# Nanobody variants against a GCN5-related N-acetyltransferase

The target was a GCN5-related N-acetyltransferase from Acidobacteriota, and the sequence used may represent one domain of the protein. The site comprised a β-strand, a neighbouring helical surface and an arginine-bearing loop. All structures and effects on binding described here were computed, not measured.

Target sequence: MWRDMGRPASVLEAVNDAARVYFTAALPSGGYVGWLAEADGKIVGGGGVVISEWPGNPGSTLAKRAMILNMFVEPEYRRRGIARALMVAMIDWCKAQGFPSVGLHASDEGRPLYESLGFGPTNEMRLTL

Starting nanobody (VHH) sequence: QVQLQESGGGLVQAGGSLRLSCAASGYLSRNLVMAWYRQAPGKEREFVAAISVGGSPKYADSVKGRFTISRDNAKNTVYLQMNSLKPEDTAVYYCAAFTYRDHRVREYWGQGTQVTVSS

Co-folded model of the target and the binder:
Amino acid sequence: MWRDMGRPASVLEAVNDAARVYFTAALPSGGYVGWLAEADGKIVGGGGVVISEWPGNPGSTLAKRAMILNMFVEPEYRRRGIARALMVAMIDWCKAQGFPSVGLHASDEGRPLYESLGFGPTNEMRLTL
Amino acid sequence: QVQLQESGGGLVQAGGSLRLSCAASGYLSRNLVMAWYRQAPGKEREFVAAISVGGSPKYADSVKGRFTISRDNAKNTVYLQMNSLKPEDTAVYYCAAFTYRDHRVREYWGQGTQVTVSS
């Protein structure tokens, strides 16, 4: 998803119909919080945090977990630190909300940035059905 | 809204040291990331170091152990202490600031300061 979002025309246009329905419902309820990046007077990137129900995490009494997704920066604005700044903003926000951790699914392209911020692998496994 | 002024560049012999400063002015919230980037002639601008609110520094591998980024929040100033300089460190060094409030990240750049390391 992240590496497929090369343009900021619309975050919702870059996702399938099921994700569009989820984000439409989640935005009013606070299940998704979005960030935009602005340079040269225009929007050049963004990202967001999805908050979902979760039956308790180690070290947290919140029945919720936070995941970063929808990271994108316009190609001509990459390698200027915008993606790092978006990540810092979302991480700081998650801390302020009381989340003990925040997750993401790293693309190969984004992995060096995420590792530099302290993200590491977990024991999560996925079965394709 | 945020203006950045770099200083401290110049000519130095290989193995020497320089300290760059970047003063930020304008409206500065506590949600600010400050960073140094550099650009050598004919090359793309590359990340050097960054420091977030709370003072957690990050470095490019090529400068780790030689450069130290720090900030003085009272003066709204970020510093880059550059030790053990090499000719490969020759570049224009740019200060950058990224504000993140109201769910919006904005970037600001300084005009750059030249660092030249003679062999």
């Amino acid at each position: 998803m992240w590496r497929d979002m090369g343009r900021p025309a619309s975050v919702l246009e870059a996702v399938n119909d099921a994700a569009r329905v989820y984000f439409t419902a989640a935005l009013p309820s606070g299940g998704y919080v979005g960030w935009l990046a602005e340079a040269d007077g225009k929007i050049v990137g963004g990202g967001g945090v999805v908050i979902s129900e979760w039956p308790g995490n180690p070290g947290s009494t919140l029945a919720k977990r936070a995941m970063i997704l929808n990271m994108f920066v316009e190609p001509e604005y990459r390698r200027r630190g915008i993606a790092r700044a978006l990540m810092v903003a979302m991480i700081d926000w998650c801390k302020a909300q009381g989340f003990p951790s925040v997750g993401l699914h790293a693309s190969d392209e984004g992995r060096p940035l995420y590792e530099s911020l302290g993200f590491g692998p977990t024991n999560e496994m996925r079965l394709t059905l | 809204q945020v203006q950045l002024q770099e200083s401290g560049g110049g000519l130095v012999q290989a193995g020497g040291s320089l300290r760059l400063s970047c003063a930020a002015s304008g409206y500065l919230s506590r949600n600010l990331v400050m960073a140094w980037y550099r650009q050598a002639p004919g090359k793309e601008r590359e990340f050097v170091a960054a420091i977030s609110v709370g003072g957690s520094p990050k470095y490019a591998d090529s400068v780790k152990g030689r450069f130290t980024i720090s900030r003085d929040n009272a003066k709204n100033t970020v510093y880059l202490q550059m030790n053990s300089l090499k000719p490969e460190d020759t570049a224009v060094y740019y200060c950058a600031a990224f504000t993140y409030r109201d769910h919006r990240v904005r970037e600001y750049w300084g005009q750059g300061t030249q660092v030249t390391v003679s062999s």

Residues are numbered sequentially along each chain, not by an antibody scheme. In the starting model, the binder's CDR3 loop paired with the target strand through backbone hydrogen bonds to Leu36 and Glu38, and also covered part of the helix beginning at target Ile82. The binder's framework met the target loop from Arg79 to Gly81. Each round mutated the baseline, meaning the best nanobody up to that point.

## 1. p.Phe98Thr

The mutation p.Phe98Thr greatly reduced predicted binding, and the starting design remained the baseline. In CDR3, Phe98 had rested against target Arg80, Gly81, Ile82 and Ala85, where the loop enters the helix. The variant could not be placed reliably. Threonine was probably too small and polar to replace the aromatic ring.

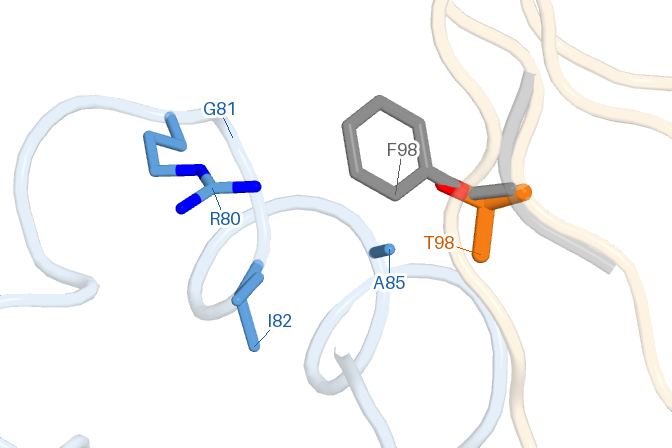
Close-up of p.Phe98Thr overlaid on the baseline pose, with the old side chain in gray, the new one in orange and target Arg80, Gly81, Ile82 and Ala85 in blue. The close-ups each come from a single predicted structure, whose polar contacts are dashed; the text follows the consensus of the predictions, so the two can differ.

## 2. p.Arg106Tyr

In CDR3, p.Arg106Tyr was predicted to impair binding severely and was not retained. Arg106 had formed a salt bridge with target Glu38, which neutral tyrosine cannot do. Loss of that pairing was a plausible cause, although the variant's position on the target was uncertain.

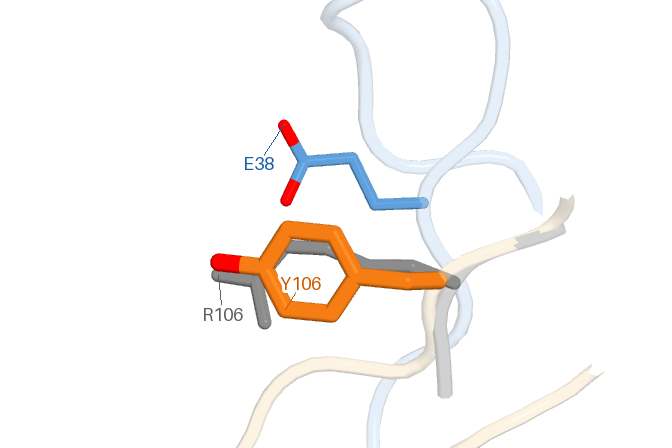
The p.Arg106Tyr mutation beside target Glu38, overlaid on the baseline pose.

## 3. p.Ser52Asn and p.Arg106Lys

With p.Ser52Asn and p.Arg106Lys, predicted binding was sharply reduced, so the baseline stood. Ser52 in CDR2 had made no persistent contact, and no dependable complex emerged for the variant. Lysine preserved the positive charge facing target Glu38, but may have lacked the reach and hydrogen-bonding geometry of arginine. The new asparagine could also have been responsible.

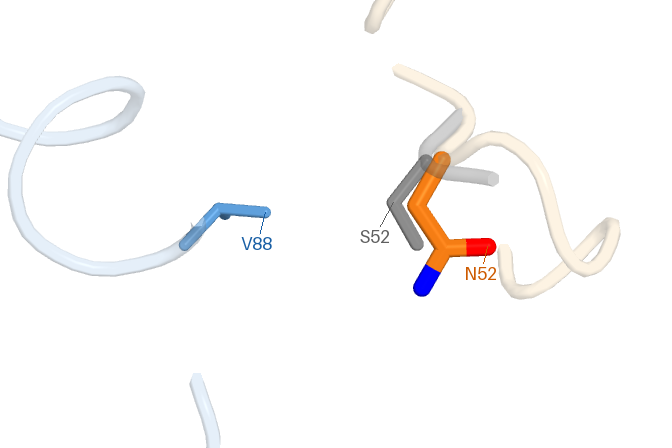
The p.Ser52Asn mutation near target Val88, overlaid on the baseline pose.

## 4. p.Ser52Thr and p.Lys58Asp

The CDR2 pair p.Ser52Thr and p.Lys58Asp greatly improved predicted binding, and this variant became the baseline. Lys58 had lain against target Ser116 and hydrogen-bonded to its backbone. Asp58 also hydrogen-bonded to Ser116 and added a salt bridge with target Arg84. Binder position 52 had no regular partner before or after.

Replacing a positive charge with a negative one near an arginine was the likeliest source of the gain, though neither mutation was tested alone.

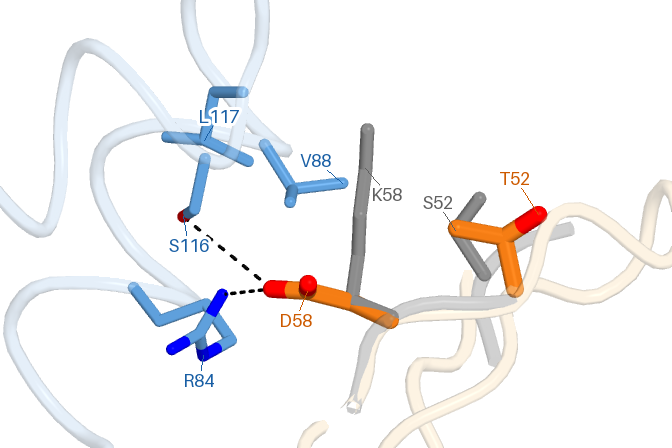
The p.Lys58Asp and p.Ser52Thr mutations with target Arg84, Val88, Ser116 and Leu117.

## 5. p.Asp58Trp and p.His103Asp

Combining p.Asp58Trp with p.His103Asp strongly reduced predicted binding, and both were dropped. Asp58 had engaged target Arg84 and Ser116. His103 in CDR3 had leaned on target Trp35 and Trp93 while pairing with the Leu36 backbone.

The variant lacked a trustworthy pose. Tryptophan could not have kept the salt bridge, and aspartate probably suited the aromatic surface poorly, so either mutation may have contributed.

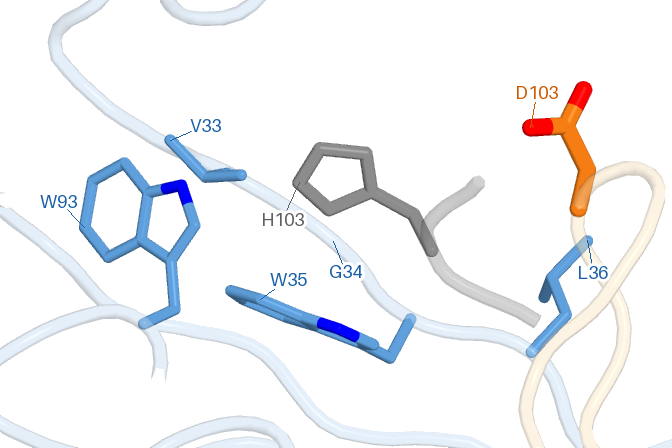
The p.His103Asp mutation on the baseline pose, with target Val33, Gly34, Trp35, Leu36 and Trp93.

## 6. p.Val53Ser

The single mutation p.Val53Ser improved predicted binding and was carried forward. Neither valine nor serine at this CDR2 position touched the target consistently, and elsewhere binder His103 lost its packing against target Trp93. The contacts did not explain the improvement.

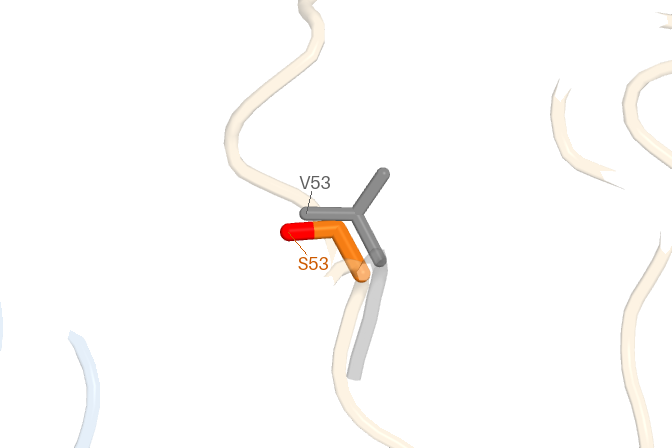
The p.Val53Ser mutation, with no target residue near enough to be drawn.

## 7. p.Phe98Gln and p.His103Leu

Together, p.Phe98Gln and p.His103Leu were predicted to impair binding substantially, leaving the baseline in place. The new contacts could not be established. Glutamine offered a flexible, polar group where Phe98 had covered the start of the target helix, and leucine removed the ring that had lain against target Trp35. Poorer packing at either spot could account for the result.

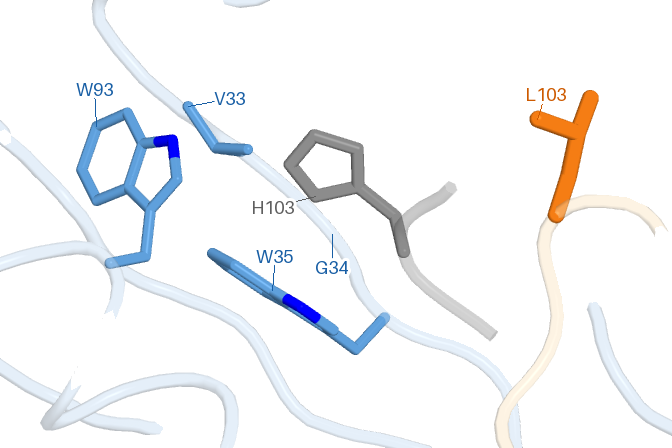
The p.His103Leu mutation on the baseline pose, with target Val33, Gly34, Trp35 and Trp93.

## 8. p.Val105Trp

After p.Val105Trp, predicted binding was greatly reduced, and valine was kept. Val105 in CDR3 had made backbone hydrogen bonds with target Leu36 and Glu38, while its side chain fitted among Ala37, Ala85 and Leu86. No reliable arrangement was found for the variant. Tryptophan was probably too large for this space between strand and helix, and may have forced the paired backbones apart.

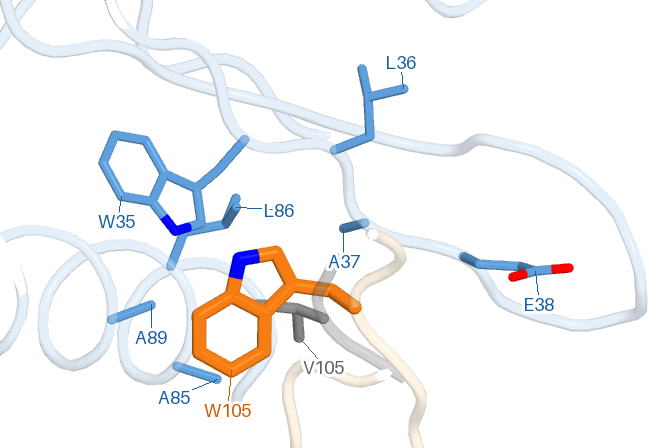
The p.Val105Trp mutation on the baseline pose, with target Trp35 to Glu38, Ala85, Leu86 and Ala89.

## 9. p.Phe98Leu and p.Glu107Arg

The mutations p.Phe98Leu and p.Glu107Arg caused a large reduction in predicted binding and were discarded. Glu107 in CDR3 had touched target Ala39 and formed a salt bridge with Arg80. Although the variant's placement was uncertain, an arginine here would be expected to repel Arg80. Leucine kept binder position 98 hydrophobic but offered less surface than the ring.

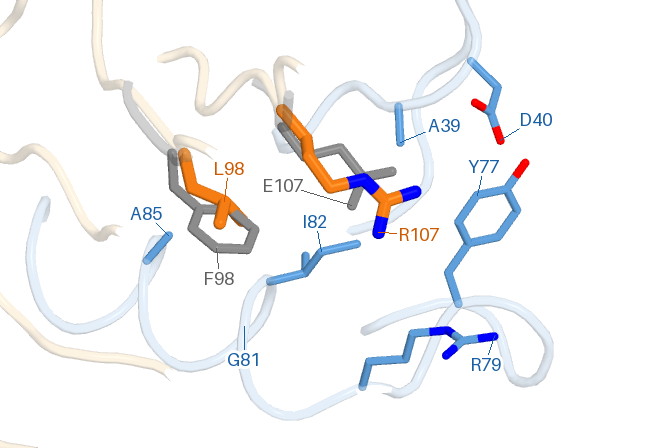
The p.Glu107Arg and p.Phe98Leu mutations with target Ala39, Asp40, Tyr77, Arg79, Gly81, Ile82 and Ala85.

## 10. p.Arg30Ser and p.Phe98Ile

Pairing p.Arg30Ser with p.Phe98Ile was predicted to impair binding heavily, and neither was adopted. The model did not settle on a complex. Because Arg30 in CDR1 had no stable target contact, position 98 was the likelier cause: branched isoleucine may have fitted poorly where a flat ring had covered target Gly81 and its neighbours.

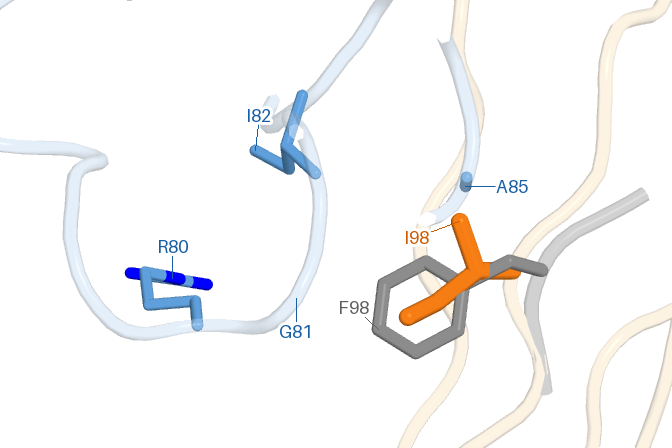
The p.Phe98Ile mutation on the baseline pose, with target Arg80, Gly81, Ile82 and Ala85.

## 11. p.Phe98Tyr and p.Tyr100Asn

With p.Phe98Tyr and p.Tyr100Asn, predicted binding was essentially unchanged, and the baseline was retained. Tyr98 preserved the packing against target Gly81, Ile82 and Ala85 and hydrogen-bonded to the Arg80 backbone. Tyr100 in CDR3 had spanned target Val88, Ala89 and Asp92, with a hydrogen bond to Asp92, whereas Asn100 reached only Ala89.

Nearby, target Glu38 gained packing from binder Arg106 and a backbone hydrogen bond with binder Glu107, while binder Arg104 lost contact with target Leu36. A second aromatic residue thus appeared acceptable at position 98, although gains and losses may have offset each other.

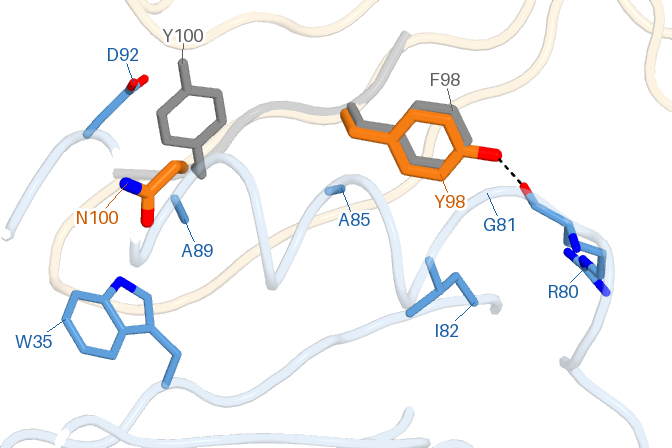
The p.Phe98Tyr and p.Tyr100Asn mutations with target Trp35, Arg80, Gly81, Ile82, Ala85, Ala89 and Asp92.

## 12. p.Val105Met and p.Glu107Leu

Introducing p.Val105Met and p.Glu107Leu reduced predicted binding steeply, so the baseline held. No well-defined pose was obtained. Methionine may have crowded the space that valine had filled beside target Ala37, Ala85 and Leu86, while leucine had no charge to pair with target Arg80.

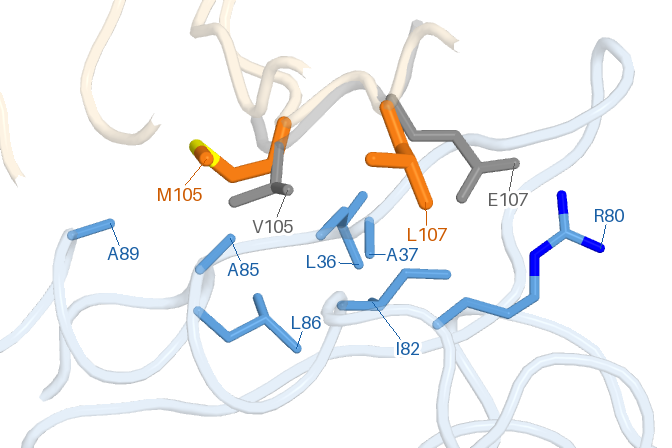
The p.Val105Met and p.Glu107Leu mutations on the baseline pose, with target Leu36, Ala37, Arg80, Ile82, Ala85, Leu86 and Ala89.

## 13. p.Phe98Arg and p.Glu107Lys

For p.Phe98Arg with p.Glu107Lys, predicted binding was greatly reduced, and the variant was set aside. Both original residues had contacted target Arg80, one through packing and the other through a salt bridge. The variant could not be positioned with confidence, but placing positive side chains beside that arginine probably added repulsion to the loss of those interactions.

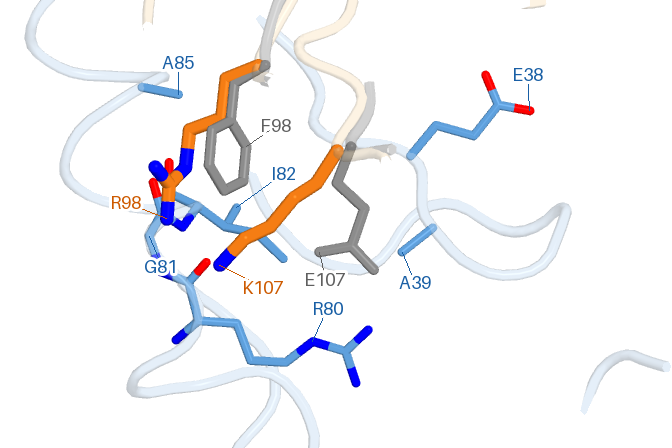
The p.Phe98Arg and p.Glu107Lys mutations on the baseline pose, with target Glu38, Ala39, Arg80, Gly81, Ile82 and Ala85.

## 14. p.His103Ile and p.Glu107Ser

The combination of p.His103Ile and p.Glu107Ser was predicted to impair binding severely and was not kept. Its interface remained unresolved. Isoleucine lacked the flat ring that had met target Trp35, and short, neutral serine could not form a salt bridge with target Arg80. Their separate effects could not be distinguished.

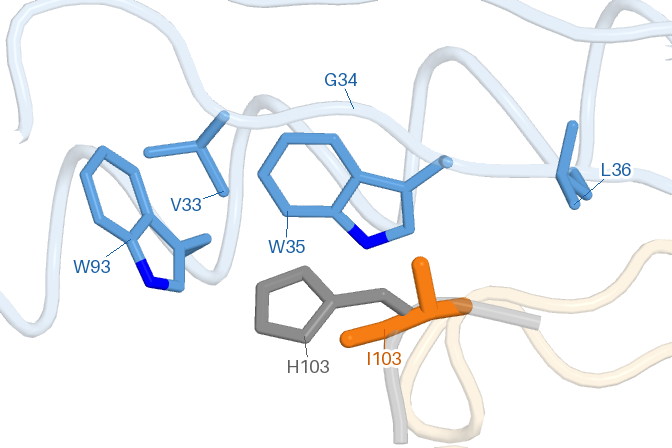
The p.His103Ile mutation on the baseline pose, with target Val33, Gly34, Trp35, Leu36 and Trp93.

## 15. p.Asp58Glu and p.Arg104Lys

The mutations p.Asp58Glu and p.Arg104Lys strongly reduced predicted binding, and neither was carried forward. Glu58 maintained the salt bridge with target Arg84 and lay against Ser116. Arg104 in CDR3 had packed against target Leu36 and Glu38 and formed a salt bridge with the latter, but Lys104 kept only the Glu38 packing. Binder Tyr37 gained a hydrogen bond to the target Arg80 backbone.

The contacts lost at position 104 offered the more direct explanation, though the longer acid at 58 may also have mattered. Conserving both charges was not sufficient.

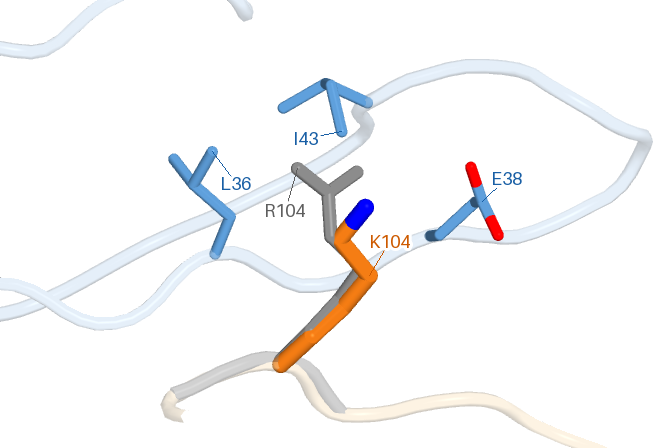
The p.Arg104Lys mutation with target Leu36, Glu38 and Ile43.

## 16. p.Phe98Ile and p.Tyr100Trp

When p.Phe98Ile was combined with p.Tyr100Trp, predicted binding was sharply reduced, and the baseline stayed. The variant had no dependable pose. As in round 10, isoleucine removed the ring at the start of the target helix. Tryptophan also lacked the hydroxyl that Tyr100 had offered target Asp92, but its own effect was not isolated.

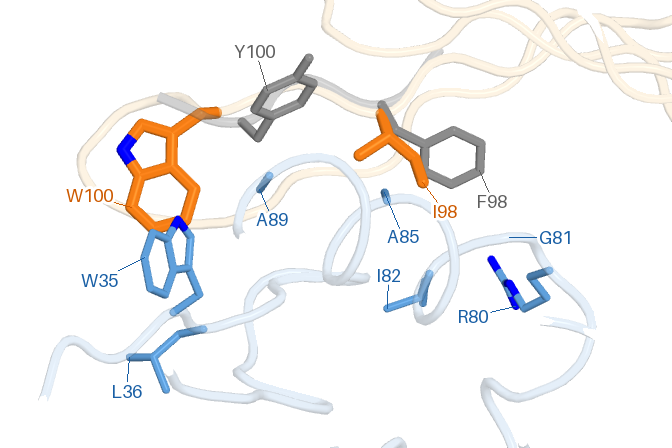
The p.Tyr100Trp and p.Phe98Ile mutations on the baseline pose, with target Trp35, Leu36, Arg80, Gly81, Ile82, Ala85 and Ala89.

## 17. p.Leu32Asn and p.Arg101Glu

Together, p.Leu32Asn in CDR1 and p.Arg101Glu in CDR3 were predicted to improve binding, and both entered the baseline. Neither position held a lasting target contact before or after mutation, so direct interactions did not account for the gain. An effect on loop conformation or overall charge was possible.

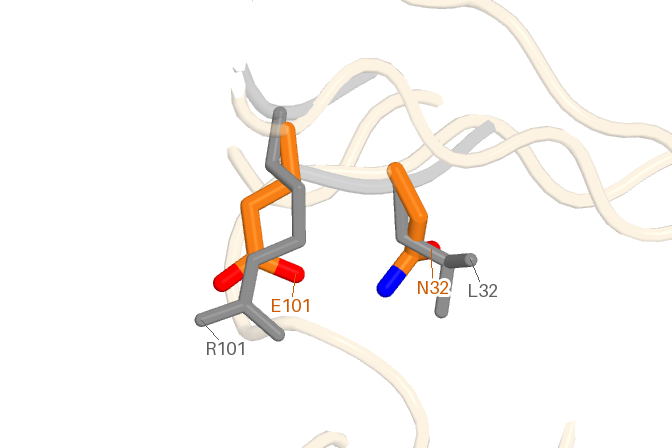
The p.Leu32Asn and p.Arg101Glu mutations, with no target residue near enough to be drawn.

## Best design and target preferences

The variant from round 17 was the best overall, with predicted binding greatly improved over the start. It carried p.Leu32Asn, p.Ser52Thr, p.Val53Ser, p.Lys58Asp and p.Arg101Glu.

Final nanobody sequence: QVQLQESGGGLVQAGGSLRLSCAASGYLSRNNVMAWYRQAPGKEREFVAAITSGGSPDYADSVKGRFTISRDNAKNTVYLQMNSLKPEDTAVYYCAAFTYEDHRVREYWGQGTQVTVSS

Its interface was modelled with confidence. Alongside the CDR3 strand pairing and the Asp58 salt bridge, binder Phe47 rested on target Arg84, binder Val33 and Thr52 met target Val88, and binder His103 hydrogen-bonded to the target Gly34 backbone.

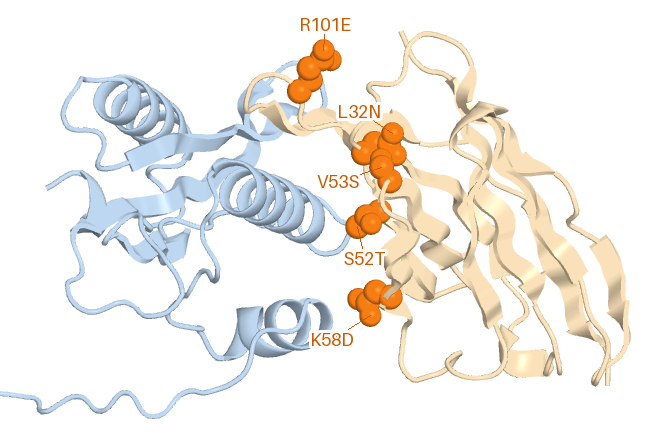
The whole final complex, with the target in pale blue, the binder in pale orange and side chains that differ from the start as orange spheres.

The predictions favored a CDR3 that paired with the target strand at Leu36 and Glu38, with compact valine at binder position 105 and an aromatic ring, phenylalanine or possibly tyrosine, at 98. Histidine at 103 appeared to suit target Trp35, although it was never mutated alone. Binder Tyr100 covered the helix, but asparagine was tolerated there alongside Tyr98.

Around this core, the predictions favored complementary charges: binder Arg104 and Arg106 for target Glu38, and binder Glu44, Glu107 and Asp58 for target Arg79, Arg80 and Arg84, respectively. Binder Tyr37 and Trp109 supplied aromatic packing against target Arg80 and, like Glu44, were not varied.

Much of the evidence came from paired mutations. Within that limit, the predictions argued against non-aromatic residues at binder position 98, larger side chains at 105, loss of the acid at 107 and replacement of Asp58 or His103. They also disfavored replacing either arginine facing target Glu38, even with lysine.